# Reading a minibinder's interface with a DUF2283 protein

Target, a DUF2283 domain-containing protein from Bacillaceae: MADINFEQITYDVEDEIGYIYLTEPEKFDYYTEQLPENEEIILDLGKEVPVVGVELGGDSAKKIATLSDEQKRFVKKTDDYGHNYFSFRLEDKPVKQSISYERIIEVKFLFADDECEDFIGIEVYSNDPNYTFLGCERDEGGKSKGIFRKIKERFGK

Starting minibinder, 66 residues: MLTEKQINALRKFRRKIIFKQKELEDLIEEYEKNGKNSEELIELLEVVIEIKDAEFEAINKLKKQQ

The predicted pose of the binder on its target:
């Protein structure tokens, strides 16, 4: 069995760019769009899966440098309604705002503020095998607080 | 196959183009609100979009090489 190995969440100090891989690097074609609510977050949008990866700039990228290797991975969780998802957190702050977009509805972006300036994590609600989450452990304990999810029509207007 | 460093250099370039595209879009909107001629700015925006699309296409072609 061939081992798939890559760094799931990266930070390049020279270029000040962070990246969250949701798929194997360079495996799928994609096009790139800014997140409307936070210009420092850039999405690589694909066909095989809606989101191939997420590029971070600014303060969000720098937060990656403070994470341990164990923190630089996704954790598989089940919410209170039985939905399985993969979770990555930049910070353990309480979620104040949660956004998804209709064309990529399975990906949920988490913010610690109502203005979406403080990006703290990402959740992927899909078991599509084209997603790759290395070293991911199953965990029952992910509790979503009653945070309303804003759903946007971006990327298709 | 591109290295992570090479990919990040391309990401840095792409970020600059995306931010410039947004700056031009905002400037065009301001000109049109004020009744100014935005034709040259629109032409420049089209060039910026072409550069962005060319990079996207080139990267995808590079991925298909061994």
């Amino acid at each position: 069995m061939a081992d798939i190995n890559f760094e799931q969440i990266t930070y390049d100090v020279e270029d000040e760019i962070g990246y969250i891989y949701l798929t194997e690097p360079e495996k799928f074609d994609y096009y790139t769009e800014q997140l409307p609510e936070n210009e420092e977050i850039i999405l690589d949008l694909g066909k095989e899966v809606p989101v191939v990866g997420v590029e971070l700039g600014g303060d969000s990228a720098k937060k990656i440098a403070t994470l341990s290797d164990e923190q630089k991975r996704f954790v598989k969780k089940t919410d209170d309604y039985g939905h399985n998802y993969f979770s990555f957190r930049l910070e353990d702050k309480p979620v104040k705002q949660s956004i998804s977009y209709e064309r990529i509805i399975e990906v949920k972006f988490l913010f610690a503020d109502d203005e979406c300036e403080d990006f703290i994590g990402i959740e992927v609600y899909s078991n599509d095998p084209n997603y790759t989450f290395l070293g991911c452990e199953r965990d029952e304990g992910g509790k979503s607080k009653g945070i309303f999810r804003k759903i946007k029509e971006r990327f298709g207007k | 196959m591109l290295t992570e460093k090479q990919i990040n250099a391309l990401r840095k370039f792409r970020r600059k183009i995306i931010f410039k595209q947004k700056e031009l879009e905002d400037l065009i909107e301001e000109y049109e609100k004020n009744g100014k001629n935005s034709e040259e700015l629109i032409e420049l925006l089209e060039v910026v979009i072409e550069i962005k699309d060319a990079e996207f296409e080139a990267i995808n072609k590079l991925k298909k090489q061994q």

The site was an acidic patch of target strands and loops. The binder's first helix lay against target Ile17, Tyr19, Tyr21 and Ile42, among carboxylates including Asp12, Asp15, Asp44 and Glu55. Its second helix met the target loop around Glu26 to Tyr30.

All structures and outcomes here were computed, and none was measured. Each round mutated the incumbent, the best design so far, and was compared with it.

## Round 1

Arg15Lys, in the first helix, was predicted to weaken binding greatly. The arginine had bridged to target Glu40 and Glu55, hydrogen-bonded to Glu40's backbone and rested on Ile42. The variant could not be placed reliably. Lysine kept the charge, so arginine's broad, multi-donor guanidinium probably mattered.

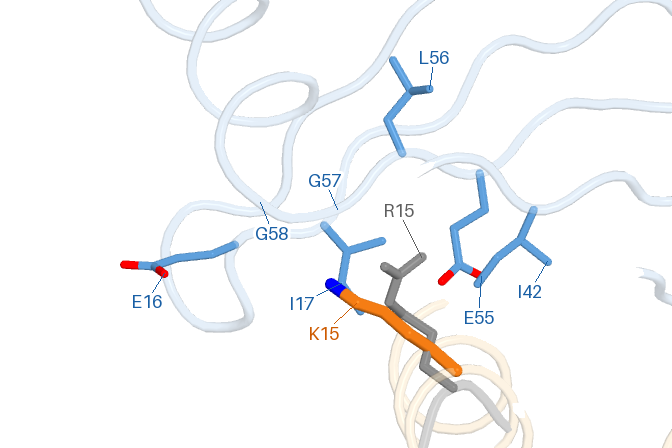
Arg15Lys near target Ile17, Ile42 and Glu55, with the old side chain gray, the new orange and target residues blue. Each close-up shows one of several predicted models, with close polar atoms joined by dashes; the text goes by what most predictions agree on, which may be fewer bonds.

## Round 2

With Lys12Pro and Phe19Thr, predicted affinity fell sharply, and no dependable pose emerged. Binder Lys12 had paired with target Asp15 and touched Ile17, while binder Phe19 lay against target Glu39. Proline probably disrupted the helix, though neither mutation was tested alone.

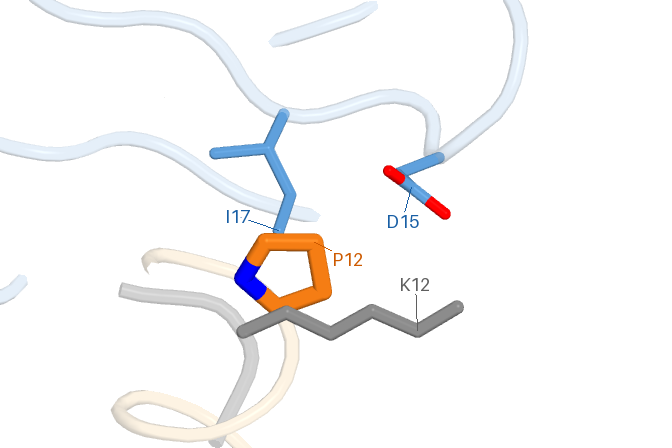
Lys12Pro beside target Asp15 and Ile17.

## Round 3

Ala9Ile, Arg11Phe, Arg14Leu and Asn60Ser yielded a much looser predicted binder, of uncertain placement. Binder Arg11 had covered target Ile17, Tyr19 and Glu55 and hydrogen-bonded to Tyr21; binder Arg14 had bridged to target Asp44. Hydrophobic replacements plausibly left those acids without partners.

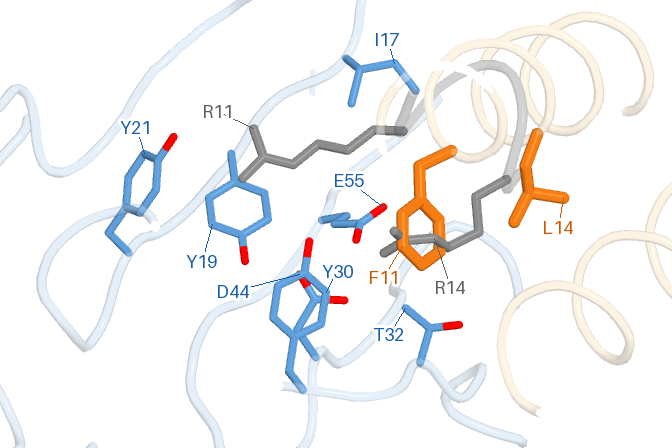
Arg11Phe and Arg14Leu near target Tyr19, Tyr21, Asp44 and Glu55.

## Round 4

Arg14Val, Arg15Leu, Phe56Ile and Lys63Arg seemed, in the model, to hurt binding badly. No trustworthy complex emerged. Valine and leucine could not reproduce the arginines' salt bridges to target Glu40, Asp44 and Glu55, which may have outweighed the gentler second-helix changes.

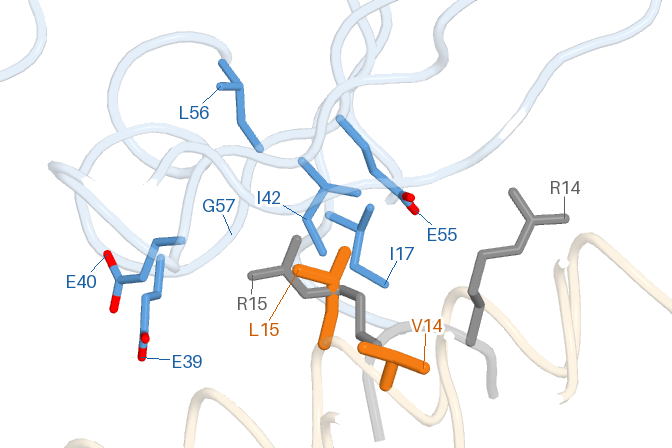
Arg15Leu and Arg14Val near target Glu40, Ile42 and Glu55.

## Round 5

Phe19Tyr, Leu44Glu, Phe56Ser and Lys63Glu gave a binder predicted to be better, which became the incumbent. Binder Tyr19 added a hydrogen bond to the backbone of target Glu39. Binder Ser56 traded aromatic packing against target Tyr30 and Tyr31 for a hydrogen bond to Thr32. Binder Glu63 exchanged lysine's bond to the target Phe28 backbone for bonds to Tyr21 and Tyr30, whose hydroxyls suit a carboxylate.

Elsewhere on the binder, Glu44 made no lasting contact, Arg14 gained target Glu55, Lys52 reached the target Thr32 backbone, and Glu4 released target Thr10 and Tyr21. No single mutation could be credited.

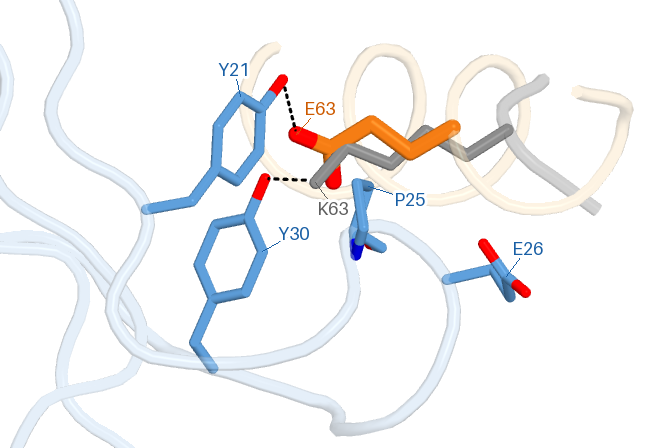
Lys63Glu near target Tyr21, Pro25, Glu26 and Tyr30, with the designs superposed.

## Round 6

On this prediction, Glu4Lys with Arg11Leu would make binding far weaker, leaving the pose unresolved. Binder Glu4 no longer held a steady contact, so suspicion fell on position 11, where leucine could not hydrogen-bond to target Tyr21 or complement Glu55.

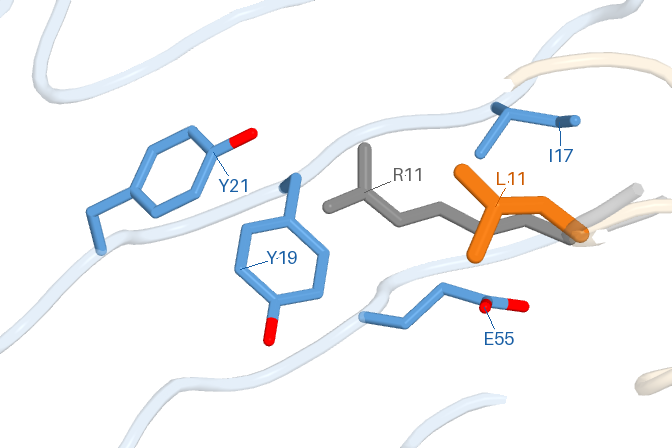
Arg11Leu among target Ile17, Tyr19, Tyr21 and Glu55.

## Round 7

With Ile18Val and Glu57Lys, predicted affinity climbed, and both were kept. Valine touched target Gln34 and Ile42 as isoleucine had, and binder position 57 made no steady contact either way. The contacts did not explain the gain, although added positive charge might suit this acidic target.

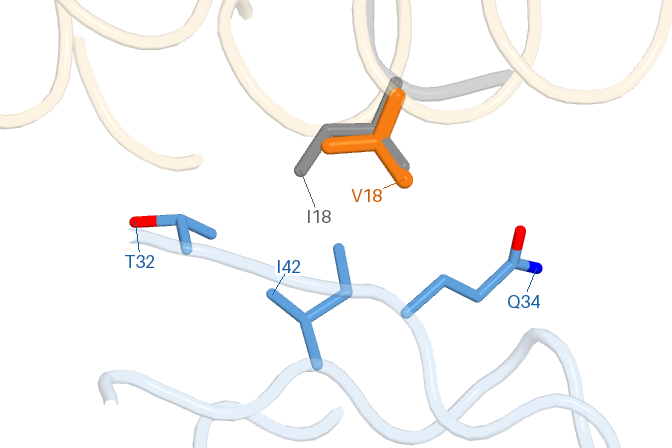
Ile18Val beside target Thr32, Gln34 and Ile42.

## Round 8

Ala9Ser, Arg14Lys, Arg15Glu and Glu63Pro yielded a far looser modelled binder, with no credible pose. Glutamate replaced an arginine paired with target Glu55, inviting repulsion. Proline also removed binder position 63's bond to target Tyr21 and may have strained the helix.

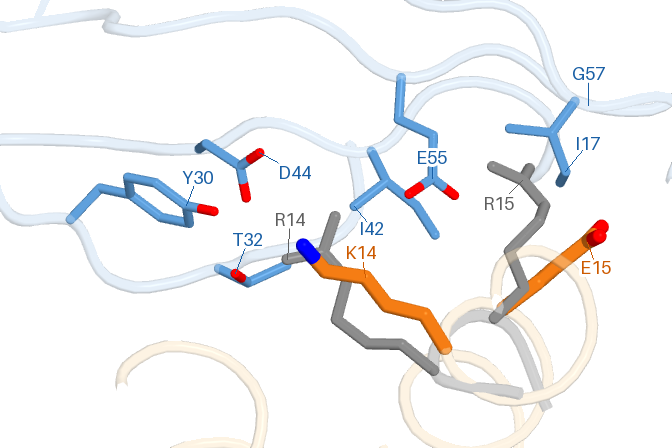
Arg15Glu and Arg14Lys near target Ile42, Asp44 and Glu55, with the designs superposed.

## Round 9

Asn60Lys, in the second helix, was predicted to help binding greatly and was carried forward. Asparagine had only rested against target Tyr30. Lysine kept that contact, bridged to Asp29 and hydrogen-bonded to the backbones of Glu26 and Phe28. A long, positive side chain apparently suited this loop's carbonyls and acid, outweighing the loss of binder Lys52's bridge to target Glu33 and binder Ser56's bond to target Thr32.

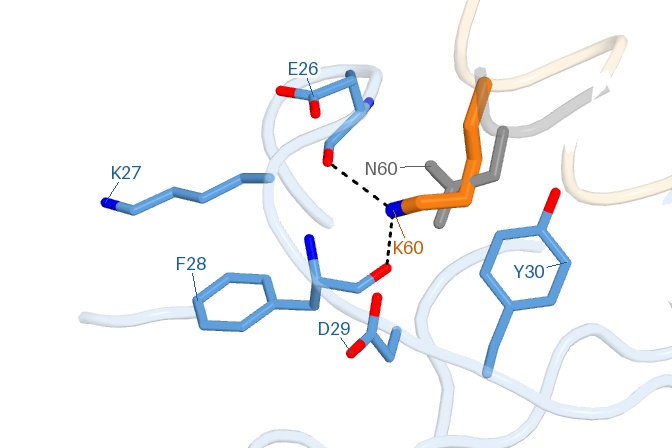
Asn60Lys beside target Glu26, Phe28, Asp29 and Tyr30.

## Round 10

Asn8His, Arg11Ala, Arg14His and Lys52Glu made an expected binder far poorer than the incumbent, and its position was uncertain. Binder Asn8 had hydrogen-bonded to target Asp12, and binder Lys52 to the target Thr32 backbone. Losing both arginines while reversing a charge probably spoiled the match to the acidic surface.

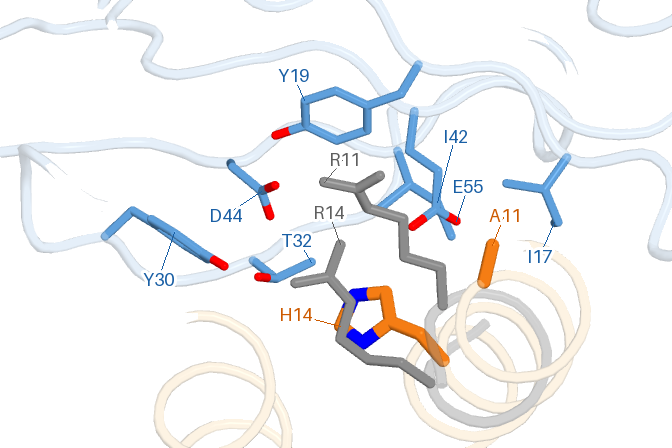
Arg14His and Arg11Ala near target Tyr19, Thr32, Asp44 and Glu55, with the designs superposed.

## Round 11

Arg15Gln, Tyr19Ile, Lys22Leu and Glu63Phe would, by prediction, make binding much weaker. No reliable arrangement was found. Glutamine could not form the salt bridge to target Glu55, and isoleucine lacked the hydroxyl to reach the target Glu39 backbone; either loss could have contributed.

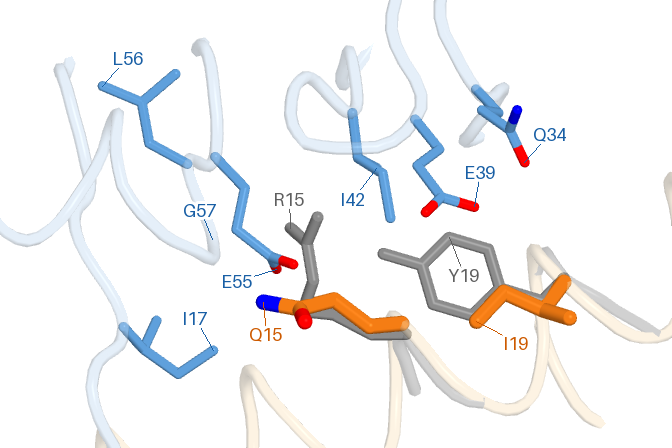
Arg15Gln and Tyr19Ile near target Gln34, Glu39 and Glu55, with the designs superposed.

## Round 12

With Arg14Phe and Glu63Lys, computed affinity dropped steeply, and the pose became doubtful. Binder Arg14 had bonded to target Thr32, Asp44 and Glu55, which phenylalanine could not do. Lysine at 63 had been compatible with the starting pose, making position 14 the likelier cause.

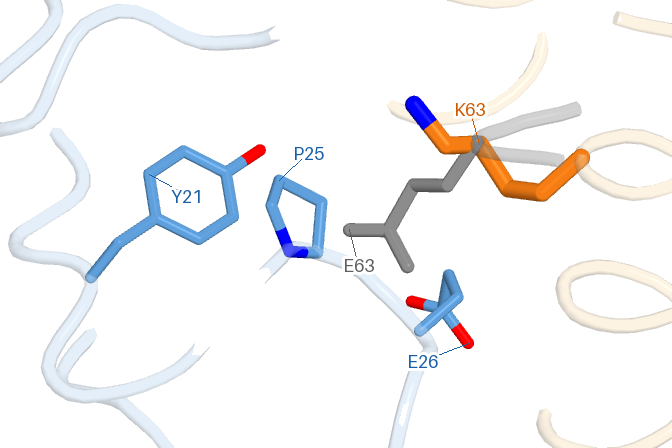
Glu63Lys beside target Tyr21, Pro25 and Glu26.

## Round 13

Glu63Phe alone yielded a looser predicted binder. The ring still lay against target Tyr21, Pro25 and Glu26, but the hydrogen bonds to Tyr21 and the Glu26 backbone disappeared. Binder Lys60 gained a bridge to target Glu26 while losing Phe28 and Tyr30. Packing apparently could not substitute for polar contacts here.

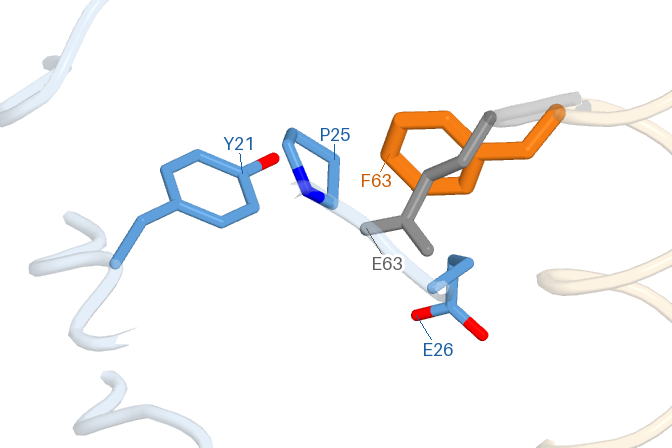
Glu63Phe beside target Tyr21, Pro25 and Glu26.

## Round 14

Ala9Asn seemed not to matter for predicted binding and was not kept. Both residues made a backbone hydrogen bond with target Asp15, an interaction that probably asked little of the side chain.

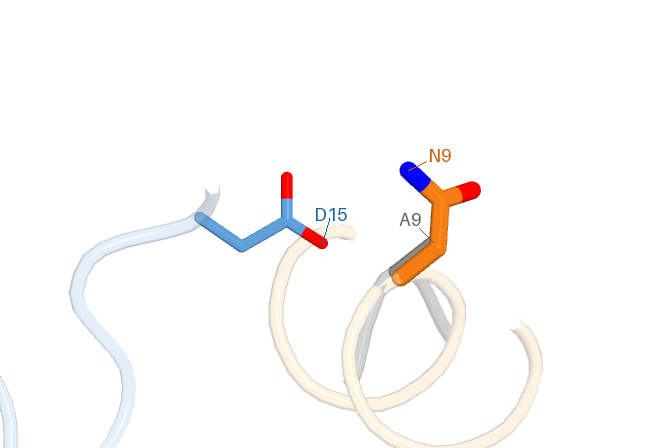
Ala9Asn beside target Asp15.

## Round 15

Lys52His gave a binder predicted to be much poorer than the incumbent. Lysine had lain against target Thr32 and bonded to its backbone; the shorter, mostly neutral histidine only grazed it. Binder Asn8, Arg14 and Val18 also lost contacts with target Asp12, Thr32 and Gln34, respectively, suggesting that this lysine helped seat both helices.

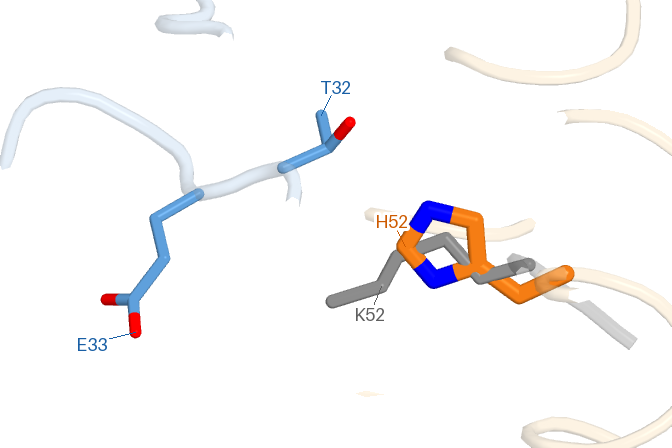
Lys52His beside target Thr32 and Glu33.

## Round 16

On this prediction, Arg11Trp, Arg15Tyr, Lys52Tyr and Ser56Leu would weaken binding severely. The model settled on no convincing pose. Bulky, neutral rings replaced positive residues facing target Glu55 and Thr32, plausibly causing crowding as well as lost charge pairing.

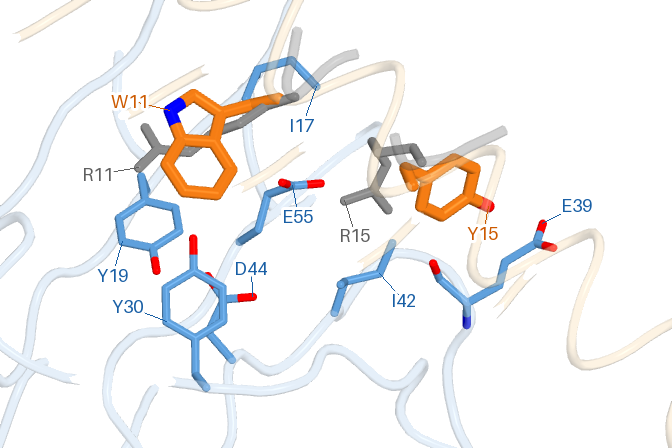
Arg15Tyr and Arg11Trp near target Ile17, Tyr19, Ile42 and Glu55, with the designs superposed.

## Round 17

With Ala9Tyr, Arg11Ala, Gln21Glu and Lys52Gln, predicted affinity fell a long way, and placement was unreliable. Alanine could not span target Ile17, Tyr19 and Tyr21 as arginine had. Binder Lys52 was lost again, and the new glutamate may have been repelled by target Glu33.

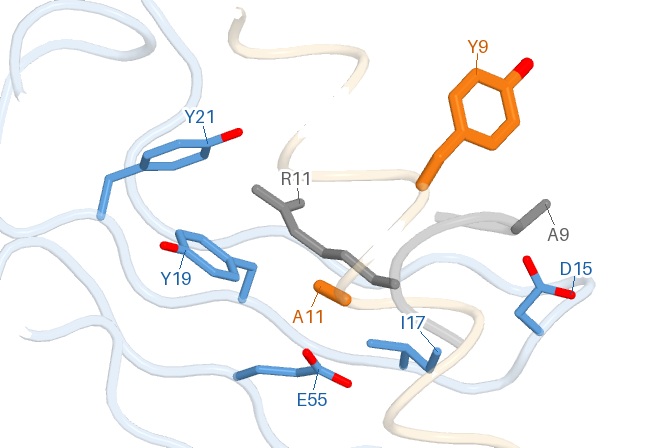
Arg11Ala and Ala9Tyr near target Asp15, Ile17, Tyr19, Tyr21 and Glu55.

## The resulting design

The best design came from round 9: MLTEKQINALRKFRRKIVYKQKELEDLIEEYEKNGKNSEELIEELEVVIEIKDAESKAIKKLEKQQ

It carried Ile18Val, Phe19Tyr, Leu44Glu, Phe56Ser, Glu57Lys, Asn60Lys and Lys63Glu, and was predicted to bind far better than the start, through a confidently modelled interface.

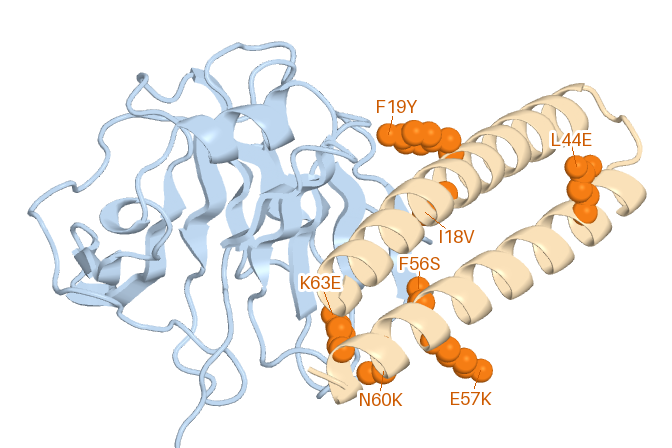
The final complex, with the target pale blue, the binder pale orange and side chains differing from the start as orange spheres.

## What this target wants

On the first helix, the predictions favor arginines at binder positions 11, 14 and 15, lying across target Ile17, Tyr19, Thr32 and Ile42 while meeting Asp44 and Glu55. Only Arg15 was changed alone, and even lysine could not replace it. Binder Lys5, Asn8 and Lys12 complemented target Asp12, Glu14 and Asp15, while binder Val18 and Tyr19 covered target Gln34, Ile42 and Glu39.

On the second helix, they favor lysine at 52 for target Thr32, lysine at 60 for the target loop around Asp29, and glutamate at 63 for target Tyr21. Each outperformed a neutral alternative in a single-mutation comparison.

They disfavor replacing these charged residues with hydrophobic or aromatic ones and, less certainly, placing prolines in the helices or acids opposite the target's carboxylates.